Substitutions in a nanobody against a DUF4296 domain-containing protein

A tyrosine flanked by aliphatic side chains and glutamates marked the helical site studied here, on a DUF4296 domain-containing protein from Saprospiraceae. The binder was a 114-residue nanobody (VHH). All structures and outcomes were computed rather than measured, so real binding may differ.

Target, possibly one domain of the protein: MKNFYLFFLFFVIVISCNRDQKKVPIQEDMMVNVLTDLYFVEAYFESLSGNLKDSMIAVKKLEVLAKYGLTDSIFNEAGKYYSRNDKLMEQIENKVVEQVDKLIKVDSLKQKN

Starting nanobody: QVQLVESGGGLVQAEGSLRLSCLVSGDISRTFRLGWYRQAPGKQREFVARIFIADFIFYADSVRGRFTISKDNSKKTLYLQMGSLQPEDTAVYYCRLRSSRVYWGQGTQVTVSS

The predicted pose of the binder on its target:
Amino acid sequence: MKNFYLFFLFFVIVISCNRDQKKVPIQEDMMVNVLTDLYFVEAYFESLSGNLKDSMIAVKKLEVLAKYGLTDSIFNEAGKYYSRNDKLMEQIENKVVEQVDKLIKVDSLKQKN
Amino acid sequence: QVQLVESGGGLVQAEGSLRLSCLVSGDISRTFRLGWYRQAPGKQREFVARIFIADFIFYADSVRGRFTISKDNSKKTLYLQMGSLQPEDTAVYYCRLRSSRVYWGQGTQVTVSS
């Protein structure tokens, strides 16, 4: 009888509070991938002539976000979150630059033929 | 190859304003970010403001609300509008561009007298 209560108390103690990033609107790795895709959208449309570039970029931004299951509202919230932490945003920016550089280098090697 | 040329520095009274310009020339086809950094005498170079992909703009806490970064792609020019200047803002201000490489301008001196 008394040993049963001791086992019940051990089960209750095992429940620990996990601290995670529940306030983070977009996880860092996903944010890096989203920003990488947006870089290529912007670069493509900046190479085009015409006065509709900004509206075309805006439409493509929403398509990129939808690919990741994101809304514009969540993306703007994530930008605000990361901009409050200068070091964290700098880490994201460096990862995006590295990822874009790798993708451009791979593409140029494929086009040598 | 990319060249950065800063201008607009000078001597200004405290609470005054200055606008810095950074003219970008050369191949800018793979520009990831543009920014301003500064270095005061005897201090390390520090971040001031940057524009990143998707027009994300970030400021150092020390300048937020007083400085405004902007760009004009048609003029290939990066701007820093500096308002409410204090003596602590005295430094050489550098334009920085990140592409596959990092490029720095020569710097422009900003001096804020009390």

Residues were numbered sequentially along each chain, not by an antibody scheme. In the starting model, the binder's F32 in CDR1 lay against that tyrosine, target Y39. CDR2 covered hydrophobic residues including target L35, L38 and M89, while binder R33 and R50 paired with acidic side chains. Each substitution was made in the best design so far and compared with it.

Round 1. F32L, in CDR1, left computed binding about the same. Phenylalanine had rested on target Y39, V97 and V100, and leucine reached Y39, V96 and V97. An aromatic ring thus seemed unnecessary on this hydrophobic patch, but the starting design stayed in place.

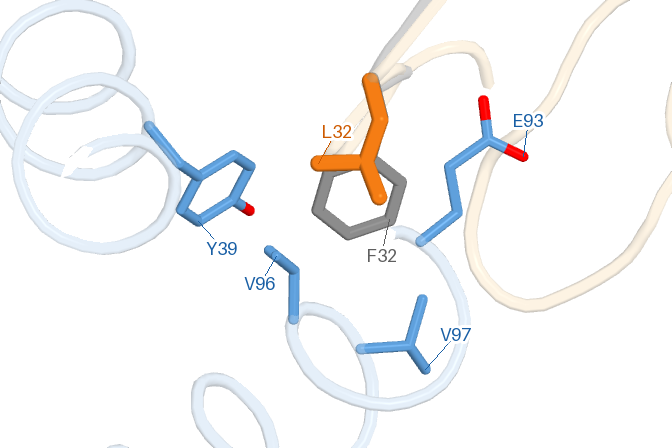
F32L beside target Y39, E93, V96 and V97, with the old binder overlaid on the new pose, the old side chain in gray, the new one in orange and target residues in blue. Only one of the repeated predictions is pictured each time, with dashes for its possible hydrogen bonds; a bond that most other predictions lack is treated as absent in the text.

Round 2. With I53P, in CDR2, the nanobody was predicted to bind much more tightly. Isoleucine had touched target L38 and Y39, whereas proline lay against Y39 and E42. Binder R50 gained a hydrogen bond to target S83 and binder F56 reached target L38 and K61, although binder F58 left S83. Proline restricts the backbone and may have favored a loop shape that seated its neighbors better. I53P was carried forward.

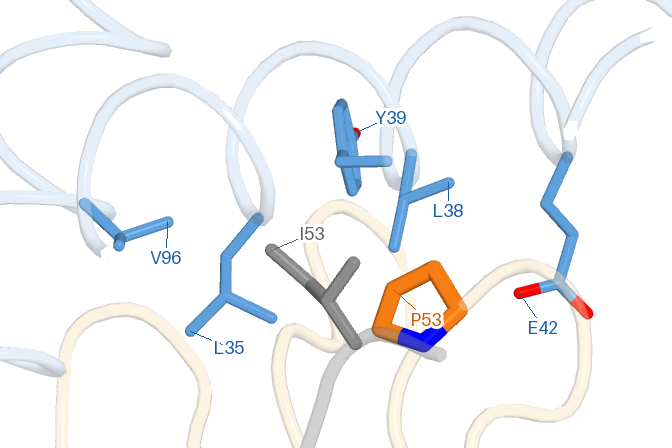
I53P with target L35, L38, Y39, E42 and V96.

Round 3. R98G, in CDR3, was expected to hurt and was not kept. Arginine had formed salt bridges with target E90 and E93 and a hydrogen bond to N94, while glycine made no lasting contact. Binder R30 also lost target D101 and I104, and binder R50 lost its bond to target S83. Removing a long, positive side chain from this acidic stretch probably loosened the wider interface.

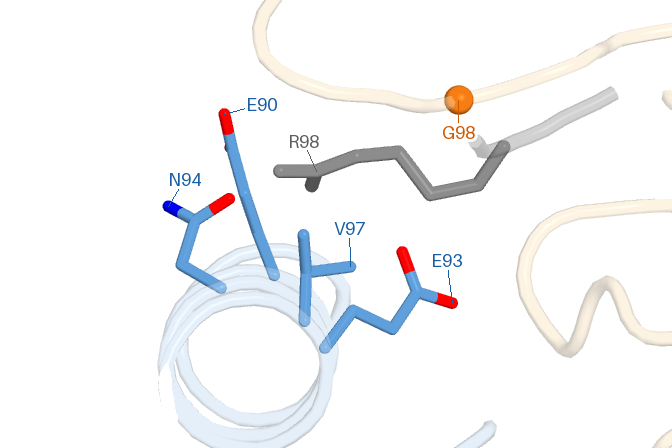
R98G with target E90, E93, N94 and V97.

Round 4. S99A made no appreciable difference to predicted binding and was set aside. Serine and alanine at this CDR3 position both only grazed target V97, so the hydroxyl apparently contributed little.

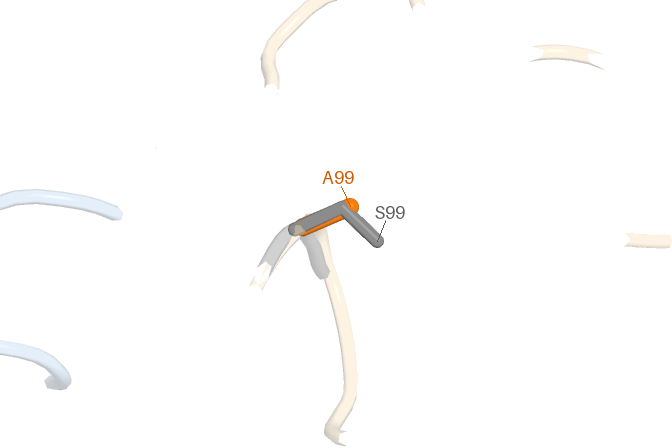
S99A, with no target residue near enough to be drawn.

Round 5. Computed binding held level with F32M, and phenylalanine stayed. Methionine covered the same target residues, Y39, V97 and V100. As with leucine, a nonaromatic hydrophobic side chain appeared to be an adequate replacement.

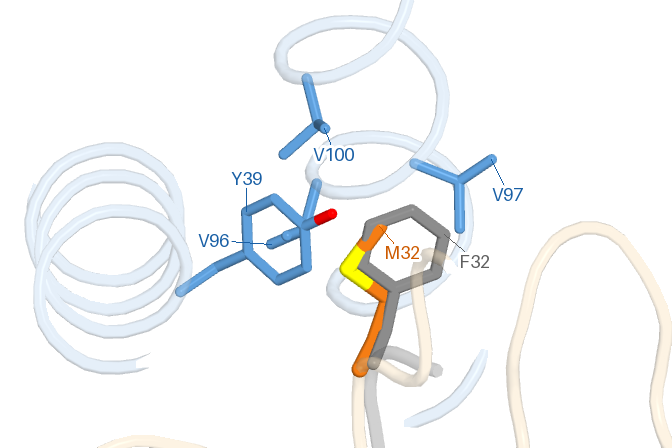
F32M with target Y39, V96, V97 and V100.

Round 6. The P53F variant was expected to be a far weaker binder, so proline was retained. Phenylalanine touched target L38 and E42 and made a backbone hydrogen bond to E42, but gave up proline's contact with Y39. Binder R50 lost its salt bridge to target D86, and binder A54 came off target L38. The bulky ring, or the loss of proline's constraint, probably shifted CDR2.

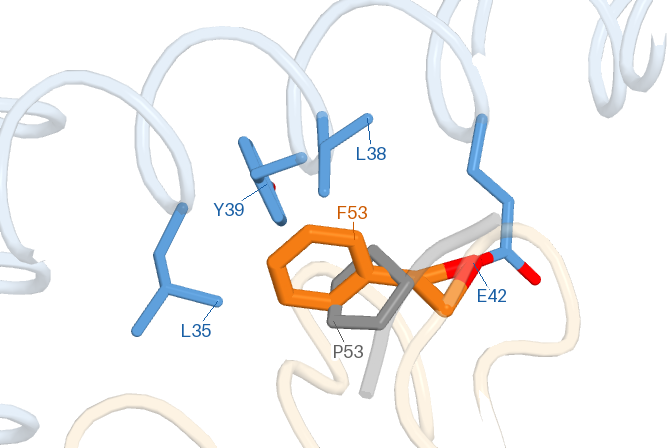
P53F with target L35, L38, Y39 and E42.

Round 7. Computed binding went down with F52S, in CDR2, which was dropped. The ring had lain on target L35 and M89, whereas serine merely brushed E42, and the salt bridge from binder R50 to target D86 disappeared. A small polar side chain presumably left this hydrophobic surface uncovered.

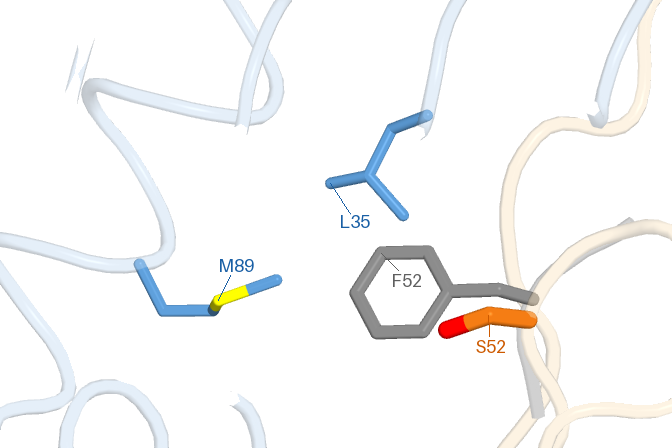
F52S with target L35 and M89.

Round 8. R98Y was predicted to bind more weakly, and arginine remained. Tyrosine lay along target E93, N94 and V97 and preserved the hydrogen bond to N94, while binder Y37 gained one to target D86. The salt bridges to target E90 and E93 were gone, however. Together with the glycine result, this suggested that position 98 needed charge and that bulk could not replace it.

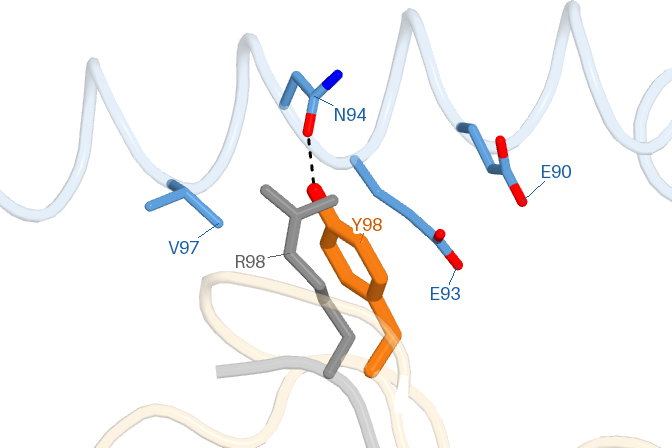
R98Y with target E90, E93, N94 and V97.

Round 9. S100Q, in CDR3, was expected to help. Serine had only skimmed target V97, but glutamine formed a hydrogen bond with target D101. Its greater length probably brought a donor within reach of the carboxylate. The best design so far became I53P/S100Q.

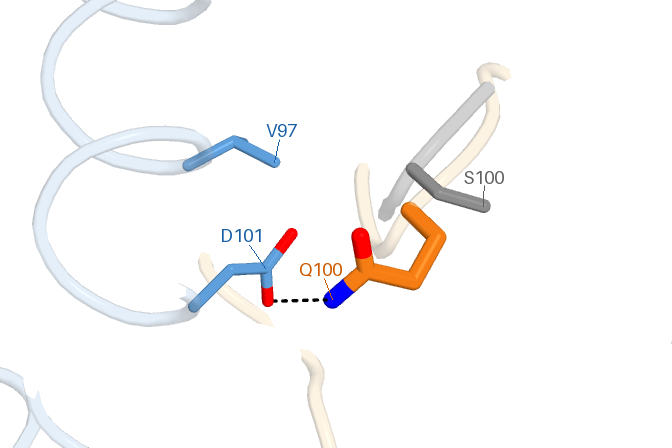
S100Q with target V97 and D101.

Round 10. F58L, in CDR2, raised computed binding and was adopted. Phenylalanine had by then been lying on target N76 and G79, and leucine kept only G79. Binder F56 moved from target L38 and K61 onto L35, and binder R96 gained a salt bridge with target E90. Since position 58 itself lost contact, the benefit may have come from the smaller side chain letting other residues settle.

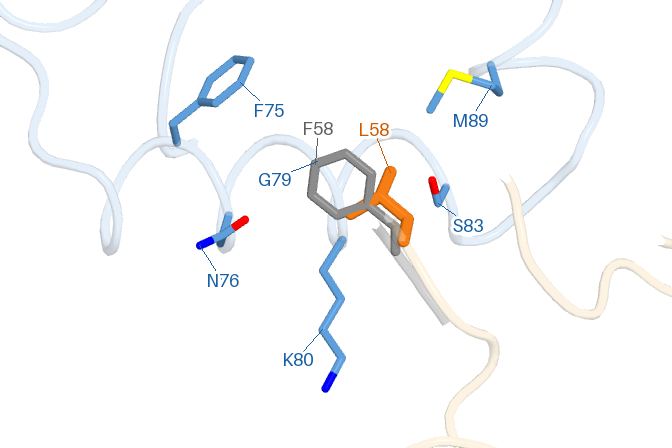
F58L with target F75, N76, G79, K80, S83 and M89.

Round 11. D55E was predicted to be neutral and was not taken up. The CDR2 aspartate had sat near the like charge of target E42, and glutamate made only glancing contact with E42 and K61. Both side chains are acidic, so the effect of removing the charge remained untested.

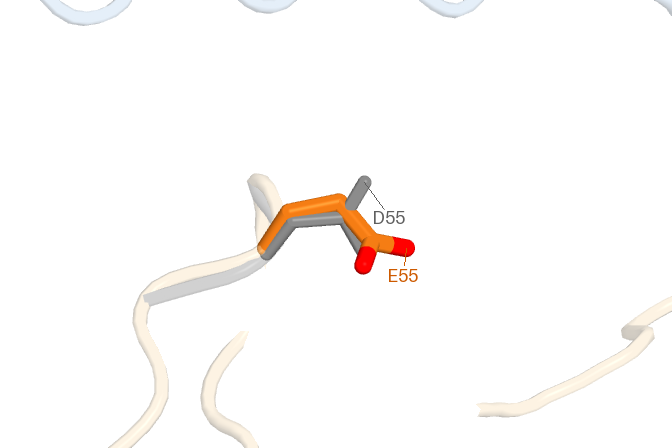
D55E, with no target residue within drawing range.

Round 12. F52T was expected to give a weaker binder and was discarded. Threonine made a hydrogen bond to target E42 in place of the ring's packing on L35 and M89. Binder R33 reached target M89, and binder Y37 and R45 reached target D86. These gains evidently did not make up for the missing ring, the loss of binder R50's bonds to target S83 and D86, and the separation of binder P53 from target Y39.

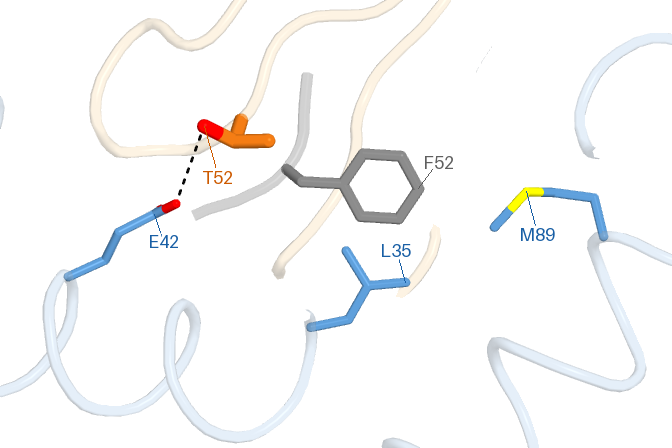
F52T with target L35, E42 and M89.

Round 13. With F52V, computed binding fell sharply, and phenylalanine was again retained. Valine scarcely reached target L35 and left M89, which binder R33 touched instead. Binder F56 lost target L35, and the salt bridges from binder R50 to target D86 and from binder R96 to target E90 broke. Hydrophobicity without size seemed insufficient, although the contacts did not clearly explain why valine fared worse than serine or threonine.

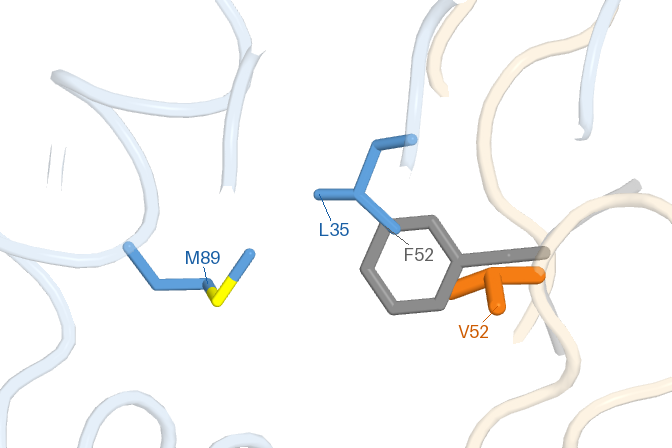
F52V with target L35 and M89.

Round 14. The nanobody carrying F32I was predicted to bind more tightly. Isoleucine kept phenylalanine's contacts with target Y39, V97 and V100 and added V96. Its branched shape may have suited the valine-rich surface, though leucine and methionine had been tried in earlier backgrounds and were not strictly comparable. F32I joined I53P/F58L/S100Q in the best design so far.

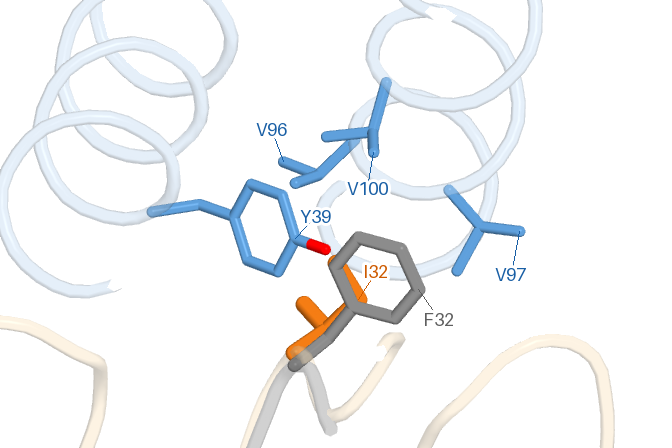
F32I with target Y39, V96, V97 and V100.

Round 15. F52Y left predicted binding essentially unchanged and was not adopted. Tyrosine preserved the packing on target L35 and M89 and added contact and a hydrogen bond with E93, while binder A54 reached target K61. This supported a need for a large ring, with no evident net benefit from the hydroxyl.

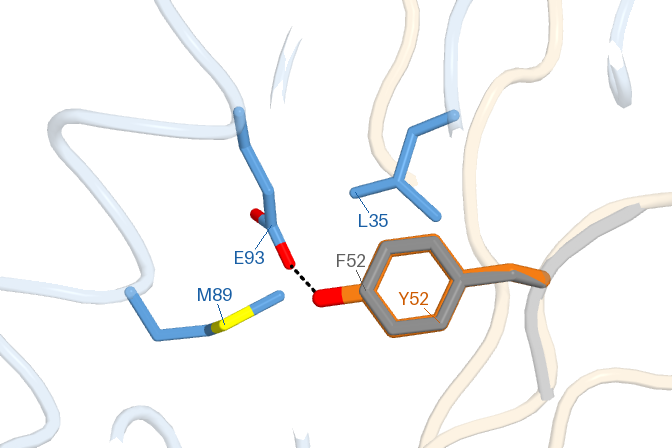
F52Y with target L35, M89 and E93.

Round 16. R96N, in CDR3, was expected neither to help nor to hurt, and arginine stayed. Its salt bridges to target E90 and E93 vanished, and asparagine found no stable partner. Binder R50 traded its bond to target S83 for a salt bridge with E93, and binder F56 left target N76. Binder R33 settled against target E93 and binder F47 against target S83, so other residues may have compensated.

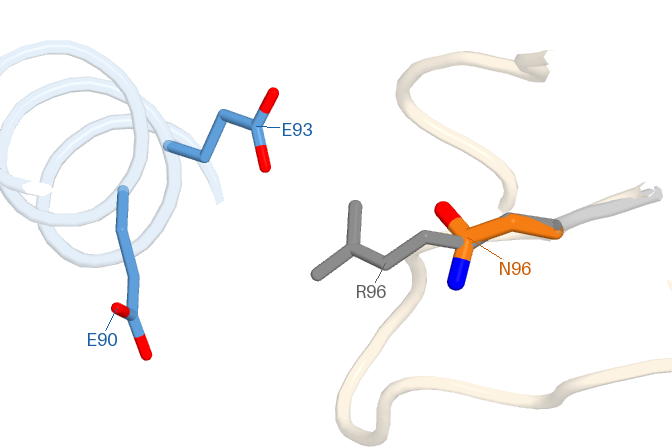
R96N with target E90 and E93.

Round 17. I32P was predicted to bind far more weakly and was rejected. Proline kept none of isoleucine's contacts with target Y39, V96, V97 and V100. Binder T31 moved onto target Y39, and binder S29 lost its backbone hydrogen bond to that residue. Binder R50 left target S83 and M89 for E93. Proline probably distorted CDR1 as well as vacating the hydrophobic patch.

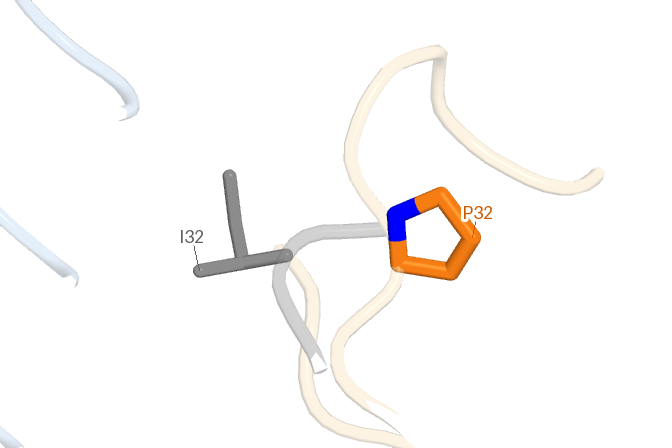
I32P, with the old binder overlaid on the new pose and no target residue close enough to show.

Round 18. Computed binding dropped steeply with F56L, in CDR2, and it was not kept. Phenylalanine had spanned target M31, L35, F75 and N76, while leucine reached only F75. New contacts from binder R33 to target E93 and from binder A54 to target K61 did not offset this. The broad ring appeared necessary to bridge these residues.

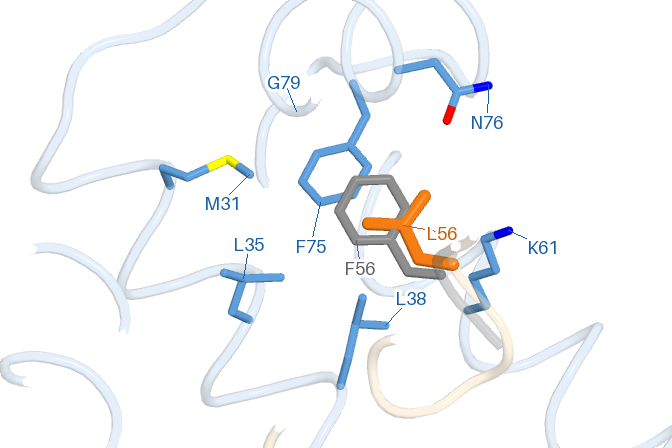
F56L with target M31, L35, L38, K61, F75, N76 and G79.

The best design overall was F32I/I53P/F58L/S100Q. It was expected to be a much stronger binder than the starting nanobody, and its interface was modelled with confidence.

Final nanobody: QVQLVESGGGLVQAEGSLRLSCLVSGDISRTIRLGWYRQAPGKQREFVARIFPADFILYADSVRGRFTISKDNSKKTLYLQMGSLQPEDTAVYYCRLRSQRVYWGQGTQVTVSS

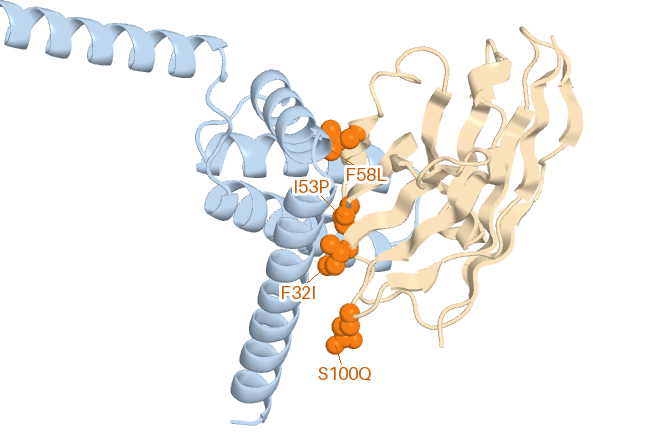
The final complex, with the target in pale blue, the binder in pale orange and side chains that differ from the start as orange spheres.

The predictions favored a hydrophobic center with charged and polar contacts around it. Binder position 52 needed an aromatic ring, phenylalanine or tyrosine, over target L35 and M89, and position 56 did best with phenylalanine across target M31, L35, F75 and N76. Position 32 accepted several hydrophobic side chains against target Y39 and the nearby valines, with isoleucine preferred to phenylalanine. Proline was favored at binder position 53, beside target Y39 and E42, and leucine at 58, over target G79.

On the acidic side of the site, the predictions favored binder R98 near target E90 and E93, and binder Q100 reaching target D101. Binder R50 was never substituted, but its salt bridge to target D86 was lost in several variants with weaker computed binding. Binder positions 55, 96 and 99 tolerated the substitutions tried. The changes to avoid, according to the predictions, were small side chains at 52, leucine at 56, phenylalanine at 53, proline at 32 and loss of the positive charge at 98.